# Variants of an antibody Fv against a CRM domain-containing protein

The target was a CRM domain-containing protein from Pseudomonadota.

Target sequence: MPVALDKTTRLSLKKQAHHLKPIVQSGAAGLSDAVLAEIDRALTDHELVKVKLVADDKAAFKADVEQACEAMDAVCVQQIGRTATLYRPNPDKGDD

Starting Fv, with heavy (HC) and light (LC) chains each numbered sequentially: VH: EVQLVQSGAEVKKPGESLKISCKGSGYDFDDPFLGWVRQMPGKGLEWMGMIIPGIDYTRYSPSFQGQVTISADKSITTAYLQWSSLKASDTAMYYCARRKDEEYFSYYDPWGQGTLVTVSS VL: DIVMTQTPLSSPVTLGQPASISCRSSQSLLKSNGDTSLSWLQQRPGQPPRLLIYKLSNRASGVPDRFSGSGAGTDFTLKISRVEAEDVGVYYCMQAKKLSATFGGGTKVEIK

Folding the sequences together gives this model.
Amino acid sequence: MPVALDKTTRLSLKKQAHHLKPIVQSGAAGLSDAVLAEIDRALTDHELVKVKLVADDKAAFKADVEQACEAMDAVCVQQIGRTATLYRPNPDKGDD
Amino acid sequence: EVQLVQSGAEVKKPGESLKISCKGSGYDFDDPFLGWVRQMPGKGLEWMGMIIPGIDYTRYSPSFQGQVTISADKSITTAYLQWSSLKASDTAMYYCARRKDEEYFSYYDPWGQGTLVTVSS
Amino acid sequence: DIVMTQTPLSSPVTLGQPASISCRSSQSLLKSNGDTSLSWLQQRPGQPPRLLIYKLSNRASGVPDRFSGSGAGTDFTLKISRVEAEDVGVYYCMQAKKLSATFGGGTKVEIK
Repeated sequence: MPVALDKTTRLSLKKQAHHLKPIVQSGAAGLSDAVLAEIDRALTDHELVKVKLVADDKAAFKADVEQACEAMDAVCVQQIGRTATLYRPNPDKGDD
Repeated sequence: EVQLVQSGAEVKKPGESLKISCKGSGYDFDDPFLGWVRQMPGKGLEWMGMIIPGIDYTRYSPSFQGQVTISADKSITTAYLQWSSLKASDTAMYYCARRKDEEYFSYYDPWGQGTLVTVSS
Repeated sequence: DIVMTQTPLSSPVTLGQPASISCRSSQSLLKSNGDTSLSWLQQRPGQPPRLLIYKLSNRASGVPDRFSGSGAGTDFTLKISRVEAEDVGVYYCMQAKKLSATFGGGTKVEIK
């Protein structure tokens, strides 16, 4: 189950997202297992990650973002163009 | 035609190390996605973890994290499952299976023939 | 991880009669693209598992049409319309919606 974000936390994450550069990018195959694995690694390491997804149109992009969030138990906090900023807290980073 | 061929049966003693293998053939080797599954005698299937060698990514089931090591040598299309110190409770059949990603849907096909590991005094 | 729960544990069936196996997931397996990430595996005695059904209801190559999968969301069913001797074995549901796949506990089908 993805984390529930209150309003204050969501706004804080959006503010942080402004300074991020995409560190995962999909290729011609779209949202493959390999891309999902890269997103998983990035979320585990950084908790807040910007991704760039290749998609034919806006609807395909939104569907891919939703699919990635479902697969990763992540929340999408921002979408701009063909980028999305995803958040998944990692309990092992704060409280092992 | 895709095939996964596993290394042969092993008989070991507690405390010994072991590395078993799964060699793939007949598929696109750019993205070999392999999972490992344990089946204890008379029991069900347990997903242990997977590896994507092309991006050096492994993922373990929580039950197996720290208990085994999954690795691969993509130059020979082979994945490995490794124990540093075997326990009697590691006695089981071990399968590898290819994780396919078709039309953005993942499933496991084909499966290897299995490697029986017996750990006893 | 997504927990997969199968019932019954054992299904003794008279040859030629139907069998029905249930699987329930702790989370929805419906993906945003409309697909359901649910597979069924068959393991005959002494053999490795083999793919039987993928994407909820699609039969894998070489699987007879007496096998059918159905369901929605978190509740899934594998049916064998007329059980044959070769259908003896253990059947597992499996999710791969996440990279961390999980299996149900298995249902043994046997001829009584």

All structures and binding effects described here were predicted by computation, not measured experimentally.

## 1. HC p.Pro32His

HC p.Pro32His, in CDR-H1, outperformed the starting Fv in silico and became the working design. Proline had made no consistent target contact, and histidine only grazed target Asp33. Nearby, HC Phe33 gained a backbone hydrogen bond to that aspartate and packing against target Ala37, while HC Ile52 also settled against the aspartate. HC Asp101 and Tyr104 lost some contacts. The benefit may therefore have been indirect, with removal of proline letting the loop adjust.

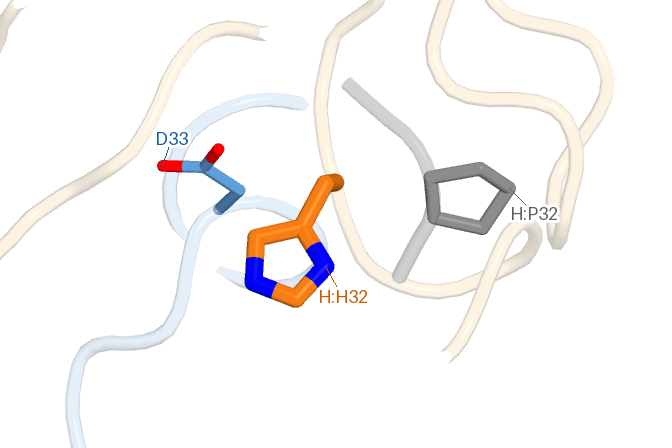
HC p.Pro32His beside target Asp33 (blue), with the old side chain (gray) overlaid on the pose of the new one (orange). Only one of the repeated predictions is pictured each time, with dashes for its possible hydrogen bonds; only those that persist from model to model count as bonds in the text.

## 2. HC p.Tyr57Asn

Predicted binding was greatly reduced by HC p.Tyr57Asn in CDR-H2. Tyrosine had rested against target Ala37, Asp40 and Arg41 and hydrogen-bonded to Asp40. The variant could not be placed reliably, but asparagine was probably too short to cover this stretch of helix.

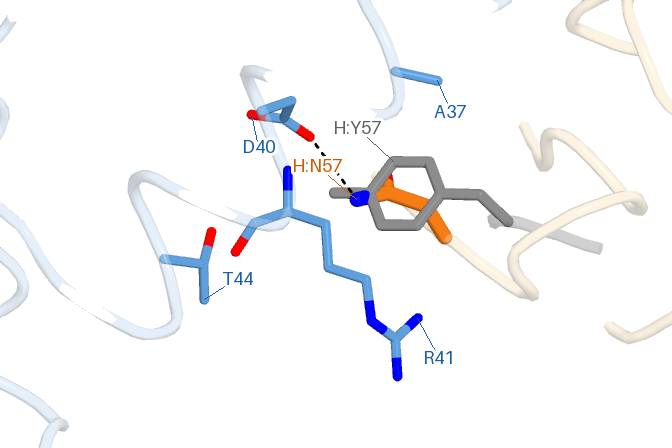
HC p.Tyr57Asn with target Ala37, Asp40, Arg41 and Thr44.

## 3. HC p.Tyr57Asp

HC p.Tyr57Asp underperformed the working design in silico by a wide margin. No dependable binding geometry emerged. Aspartate presumably gave up the ring's packing while bringing negative charge near target Asp40, the tyrosine's hydrogen-bond partner.

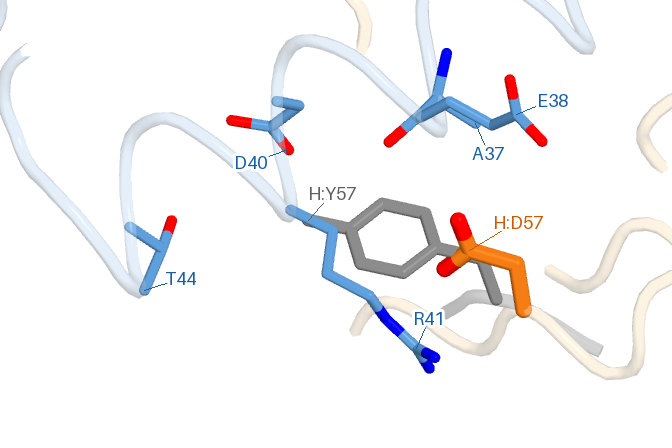
HC p.Tyr57Asp with target Ala37, Glu38, Asp40 and Arg41.

## 4. LC p.Lys98Phe

With LC p.Lys98Phe in CDR-L3, the modelled interface deteriorated sharply. Lysine had formed a salt bridge with Asp73 in a target loop and a hydrogen bond to the backbone of target Glu70. A phenyl ring can supply neither, which may explain why the variant's placement was uncertain.

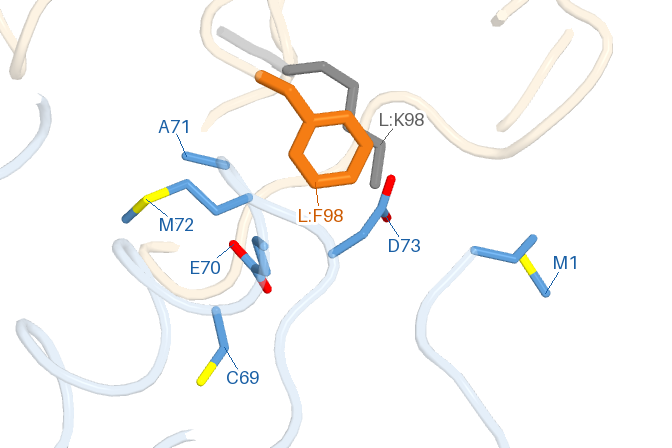
LC p.Lys98Phe overlaid on the earlier pose, near target Met1, Glu70 and Asp73.

## 5. LC p.Leu99Lys

The neighbouring mutation LC p.Leu99Lys was predicted to diminish binding severely. Leucine had nestled against target Asp40, Ala71 and Met72, with a main-chain hydrogen bond to the backbone of Ala71. The variant gave no trustworthy complex. A charged amine probably suited this partly nonpolar site poorly, despite the nearby aspartate.

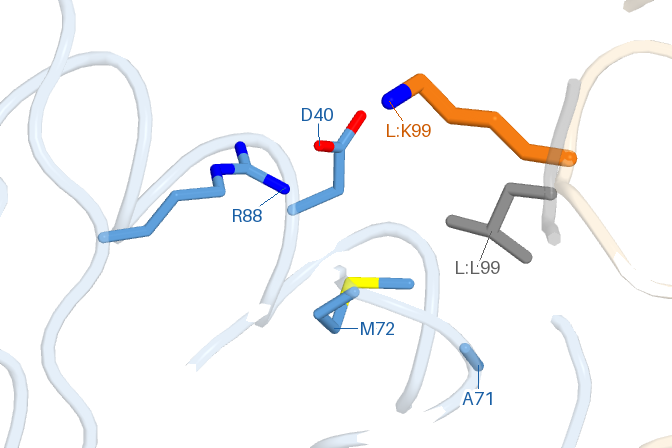
LC p.Leu99Lys with target Asp40, Ala71, Met72 and Arg88.

## 6. LC p.Leu99Asn

LC p.Leu99Asn greatly reduced predicted binding. Its contacts could not be assigned with confidence. Asparagine is branched like leucine but polar, so the loss suggested that target Ala71 and Met72 needed a hydrophobic partner, and that merely avoiding charge was insufficient.

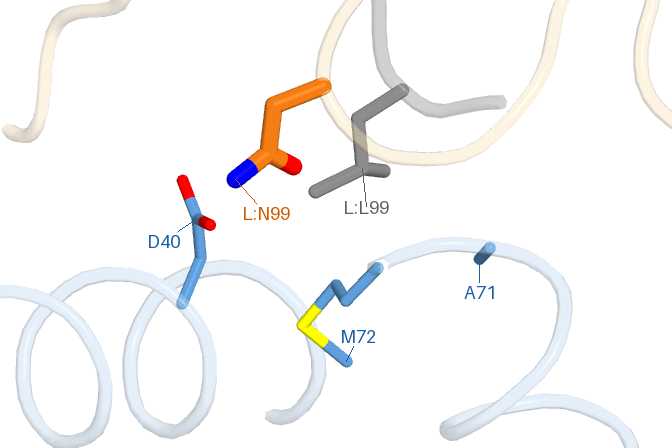
LC p.Leu99Asn overlaid on the earlier pose, near target Asp40, Ala71 and Met72.

## 7. HC p.Tyr57Arg

The HC p.Tyr57Arg variant heavily underperformed in silico. Arginine could in principle pair with target Asp40, but no convincing binding mode appeared. Its flexible chain may have replaced the ring's packing poorly, and target Arg41 may have repelled its charge.

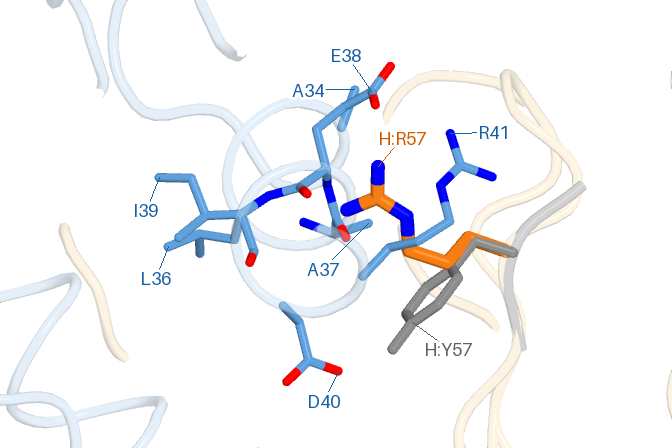
HC p.Tyr57Arg overlaid on the earlier pose, near target Ala37, Asp40 and Arg41.

## 8. HC p.Ile55Thr

Predicted binding was essentially unchanged by HC p.Ile55Thr in CDR-H2, and the working design kept isoleucine. Threonine lost the packing against target Ala37 and Glu38 but preserved the hydrogen bond from its own backbone to target Arg41. Side-chain packing here apparently contributed little.

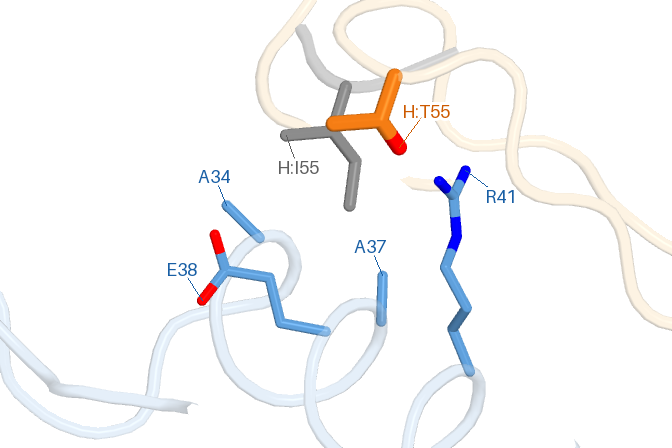
HC p.Ile55Thr with target Ala34, Ala37, Glu38 and Arg41.

## 9. HC p.Phe33His

The modelled interface deteriorated severely with HC p.Phe33His in CDR-H1. Phenylalanine had lain against target Asp33 and Ala37, its backbone hydrogen-bonding to the aspartate. The variant had no reliable placement, and its smaller, more polar ring may have covered this surface less well.

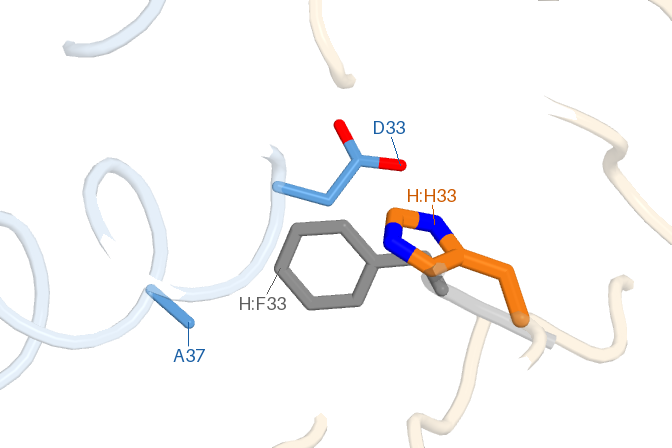
HC p.Phe33His with target Asp33 and Ala37.

## 10. HC p.Ile52Phe

HC p.Ile52Phe, in CDR-H2, was predicted to boost binding and joined HC His32 in the working design. Both side chains packed against target Asp33, Ala34 and Ala37. Alanines leave a helix face shallow and accessible, and a broad ring plausibly fitted it more closely. The gain came despite lost hydrogen bonds between the HC Phe33 backbone and target Asp33, and between LC Ser32 and target Glu66.

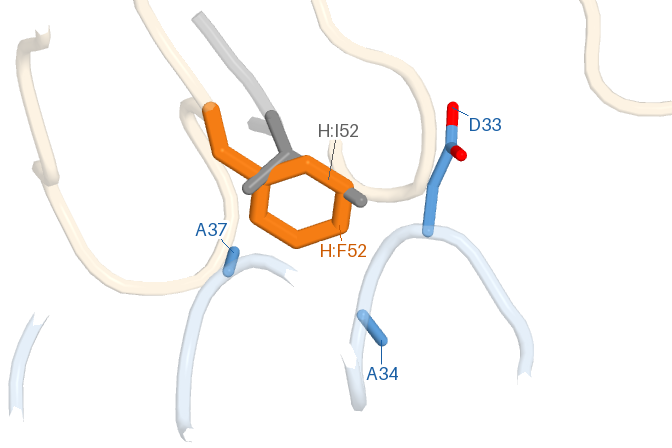
HC p.Ile52Phe with target Asp33, Ala34 and Ala37.

## 11. HC p.Asp101Ser

Predicted binding improved with HC p.Asp101Ser in CDR-H3, and the mutation was carried forward. The original aspartate had pressed against target Asp33, putting like charges together, whereas serine hydrogen-bonded to it. Replacing repulsion with a small neutral donor was the likely benefit, although LC Lys31 and Ser32 also gained hydrogen bonds to target Gln67.

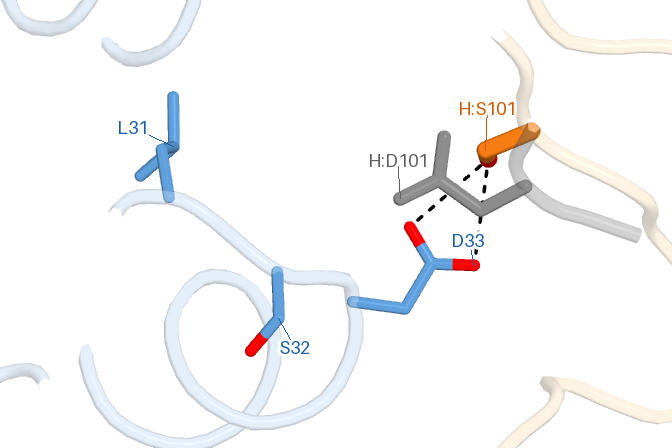
HC p.Asp101Ser with target Leu31, Ser32 and Asp33.

## 12. LC p.Lys31His

LC p.Lys31His, in CDR-L1, left predicted binding about the same and was not adopted. Lysine had hydrogen-bonded to target Gln67 and formed a salt bridge with Glu70. Histidine instead leaned on target Ala63 and Glu66 and hydrogen-bonded to the Ala63 backbone. Elsewhere the HC gained contacts and the LC lost some, and these exchanges seemed to cancel.

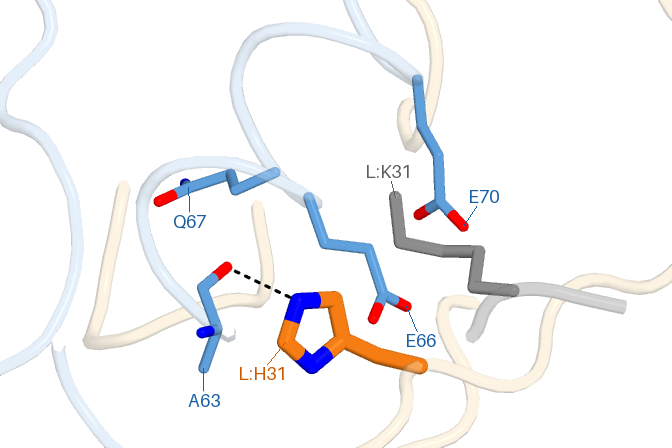
LC p.Lys31His with target Ala63, Glu66, Gln67 and Glu70.

## 13. HC p.Tyr57Phe

HC p.Tyr57Phe underperformed the working design in silico. The ring still met target Ala37, Asp40 and Arg41, but the hydrogen bond to Asp40 disappeared. Because only the hydroxyl was removed, this pointed to a contribution from that bond beyond aromatic packing.

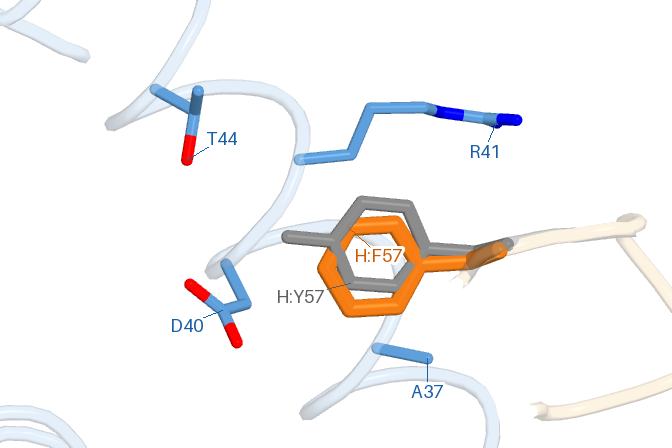
HC p.Tyr57Phe with target Ala37, Asp40, Arg41 and Thr44.

## 14. HC p.Tyr57Glu

HC p.Tyr57Glu was predicted to diminish binding. Glutamate kept tyrosine's packing partners and added a salt bridge to target Arg41, but exchanged the hydrogen bond to target Asp40 for a close approach of like charges. That repulsion, with hydrogen bonds lost at LC Lys31 and Ser32, probably outweighed the bridge and new backbone hydrogen bonds from HC Phe33 and Asp56.

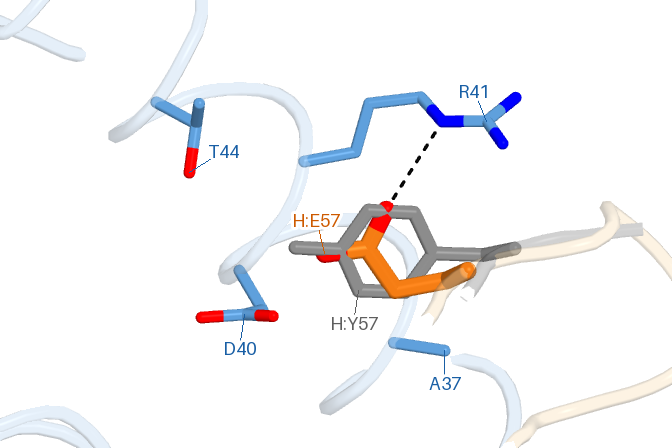
HC p.Tyr57Glu with target Ala37, Asp40, Arg41 and Thr44.

## 15. HC p.Arg99Lys

With HC p.Arg99Lys in CDR-H3, predicted binding was effectively unchanged, so arginine stayed. Either residue formed a salt bridge with target Asp33, suggesting that positive charge mattered more than the shape of the group carrying it.

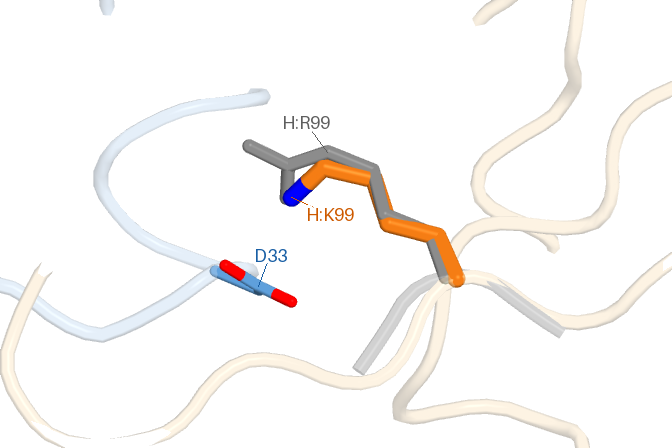
HC p.Arg99Lys with target Asp33.

## 16. HC p.Phe33His

Repeated on the updated working design, HC p.Phe33His greatly reduced predicted binding. Histidine retained the packing against target Asp33 and Ala37 and even added hydrogen bonds to the aspartate. However, HC Tyr57 lost contact with target Ala37, and LC Lys98 lost its bond to the target Glu70 backbone. These changes did not readily explain so large a drop; burying a polar ring may have been costly.

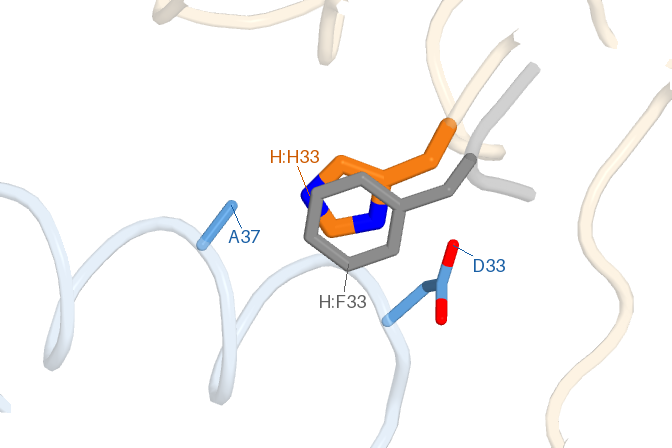
HC p.Phe33His with target Asp33 and Ala37.

## Final design

The best design combined HC p.Pro32His, p.Ile52Phe and p.Asp101Ser with an unaltered LC, and far outperformed the starting Fv in silico.

Final sequence: VH: EVQLVQSGAEVKKPGESLKISCKGSGYDFDDHFLGWVRQMPGKGLEWMGMIFPGIDYTRYSPSFQGQVTISADKSITTAYLQWSSLKASDTAMYYCARRKSEEYFSYYDPWGQGTLVTVSS VL: DIVMTQTPLSSPVTLGQPASISCRSSQSLLKSNGDTSLSWLQQRPGQPPRLLIYKLSNRASGVPDRFSGSGAGTDFTLKISRVEAEDVGVYYCMQAKKLSATFGGGTKVEIK

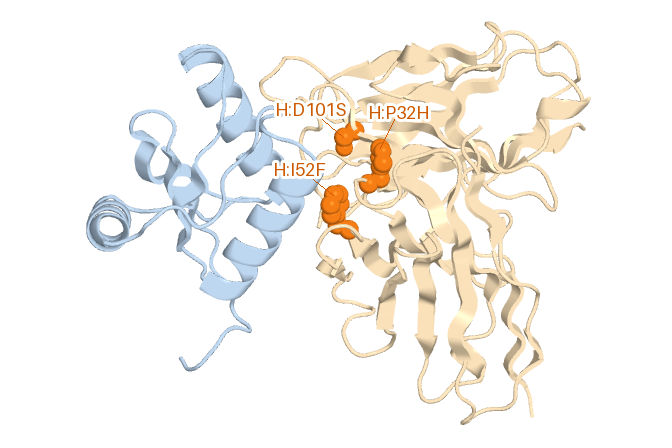
The final complex, with the target pale blue, the Fv pale orange and the mutated side chains as orange spheres.

## What this target wants from a binder

Along the target helix bearing Asp33, Ala34 and Ala37, the predictions favored nonpolar rings at HC 33 and 52. At HC 57 they favored tyrosine, which combined packing with a hydrogen bond to target Asp40. Target Asp33 was best served by a positive residue at HC 99 and a small neutral donor at HC 101. Histidine was preferred to proline at HC 32, probably indirectly.

Around target Glu70 to Asp73, the models favored positively charged lysine at LC 98 and hydrophobic leucine at LC 99. There was more freedom at HC 55, which tolerated threonine, and LC 31, which tolerated histidine.

The predictions argued against acidic side chains facing target Asp33 or Asp40, polar replacements at HC 33 or LC 99, a nonpolar ring at LC 98, and losing the ring or hydroxyl of HC Tyr57. A new hydrogen bond or salt bridge did not by itself ensure better predicted binding.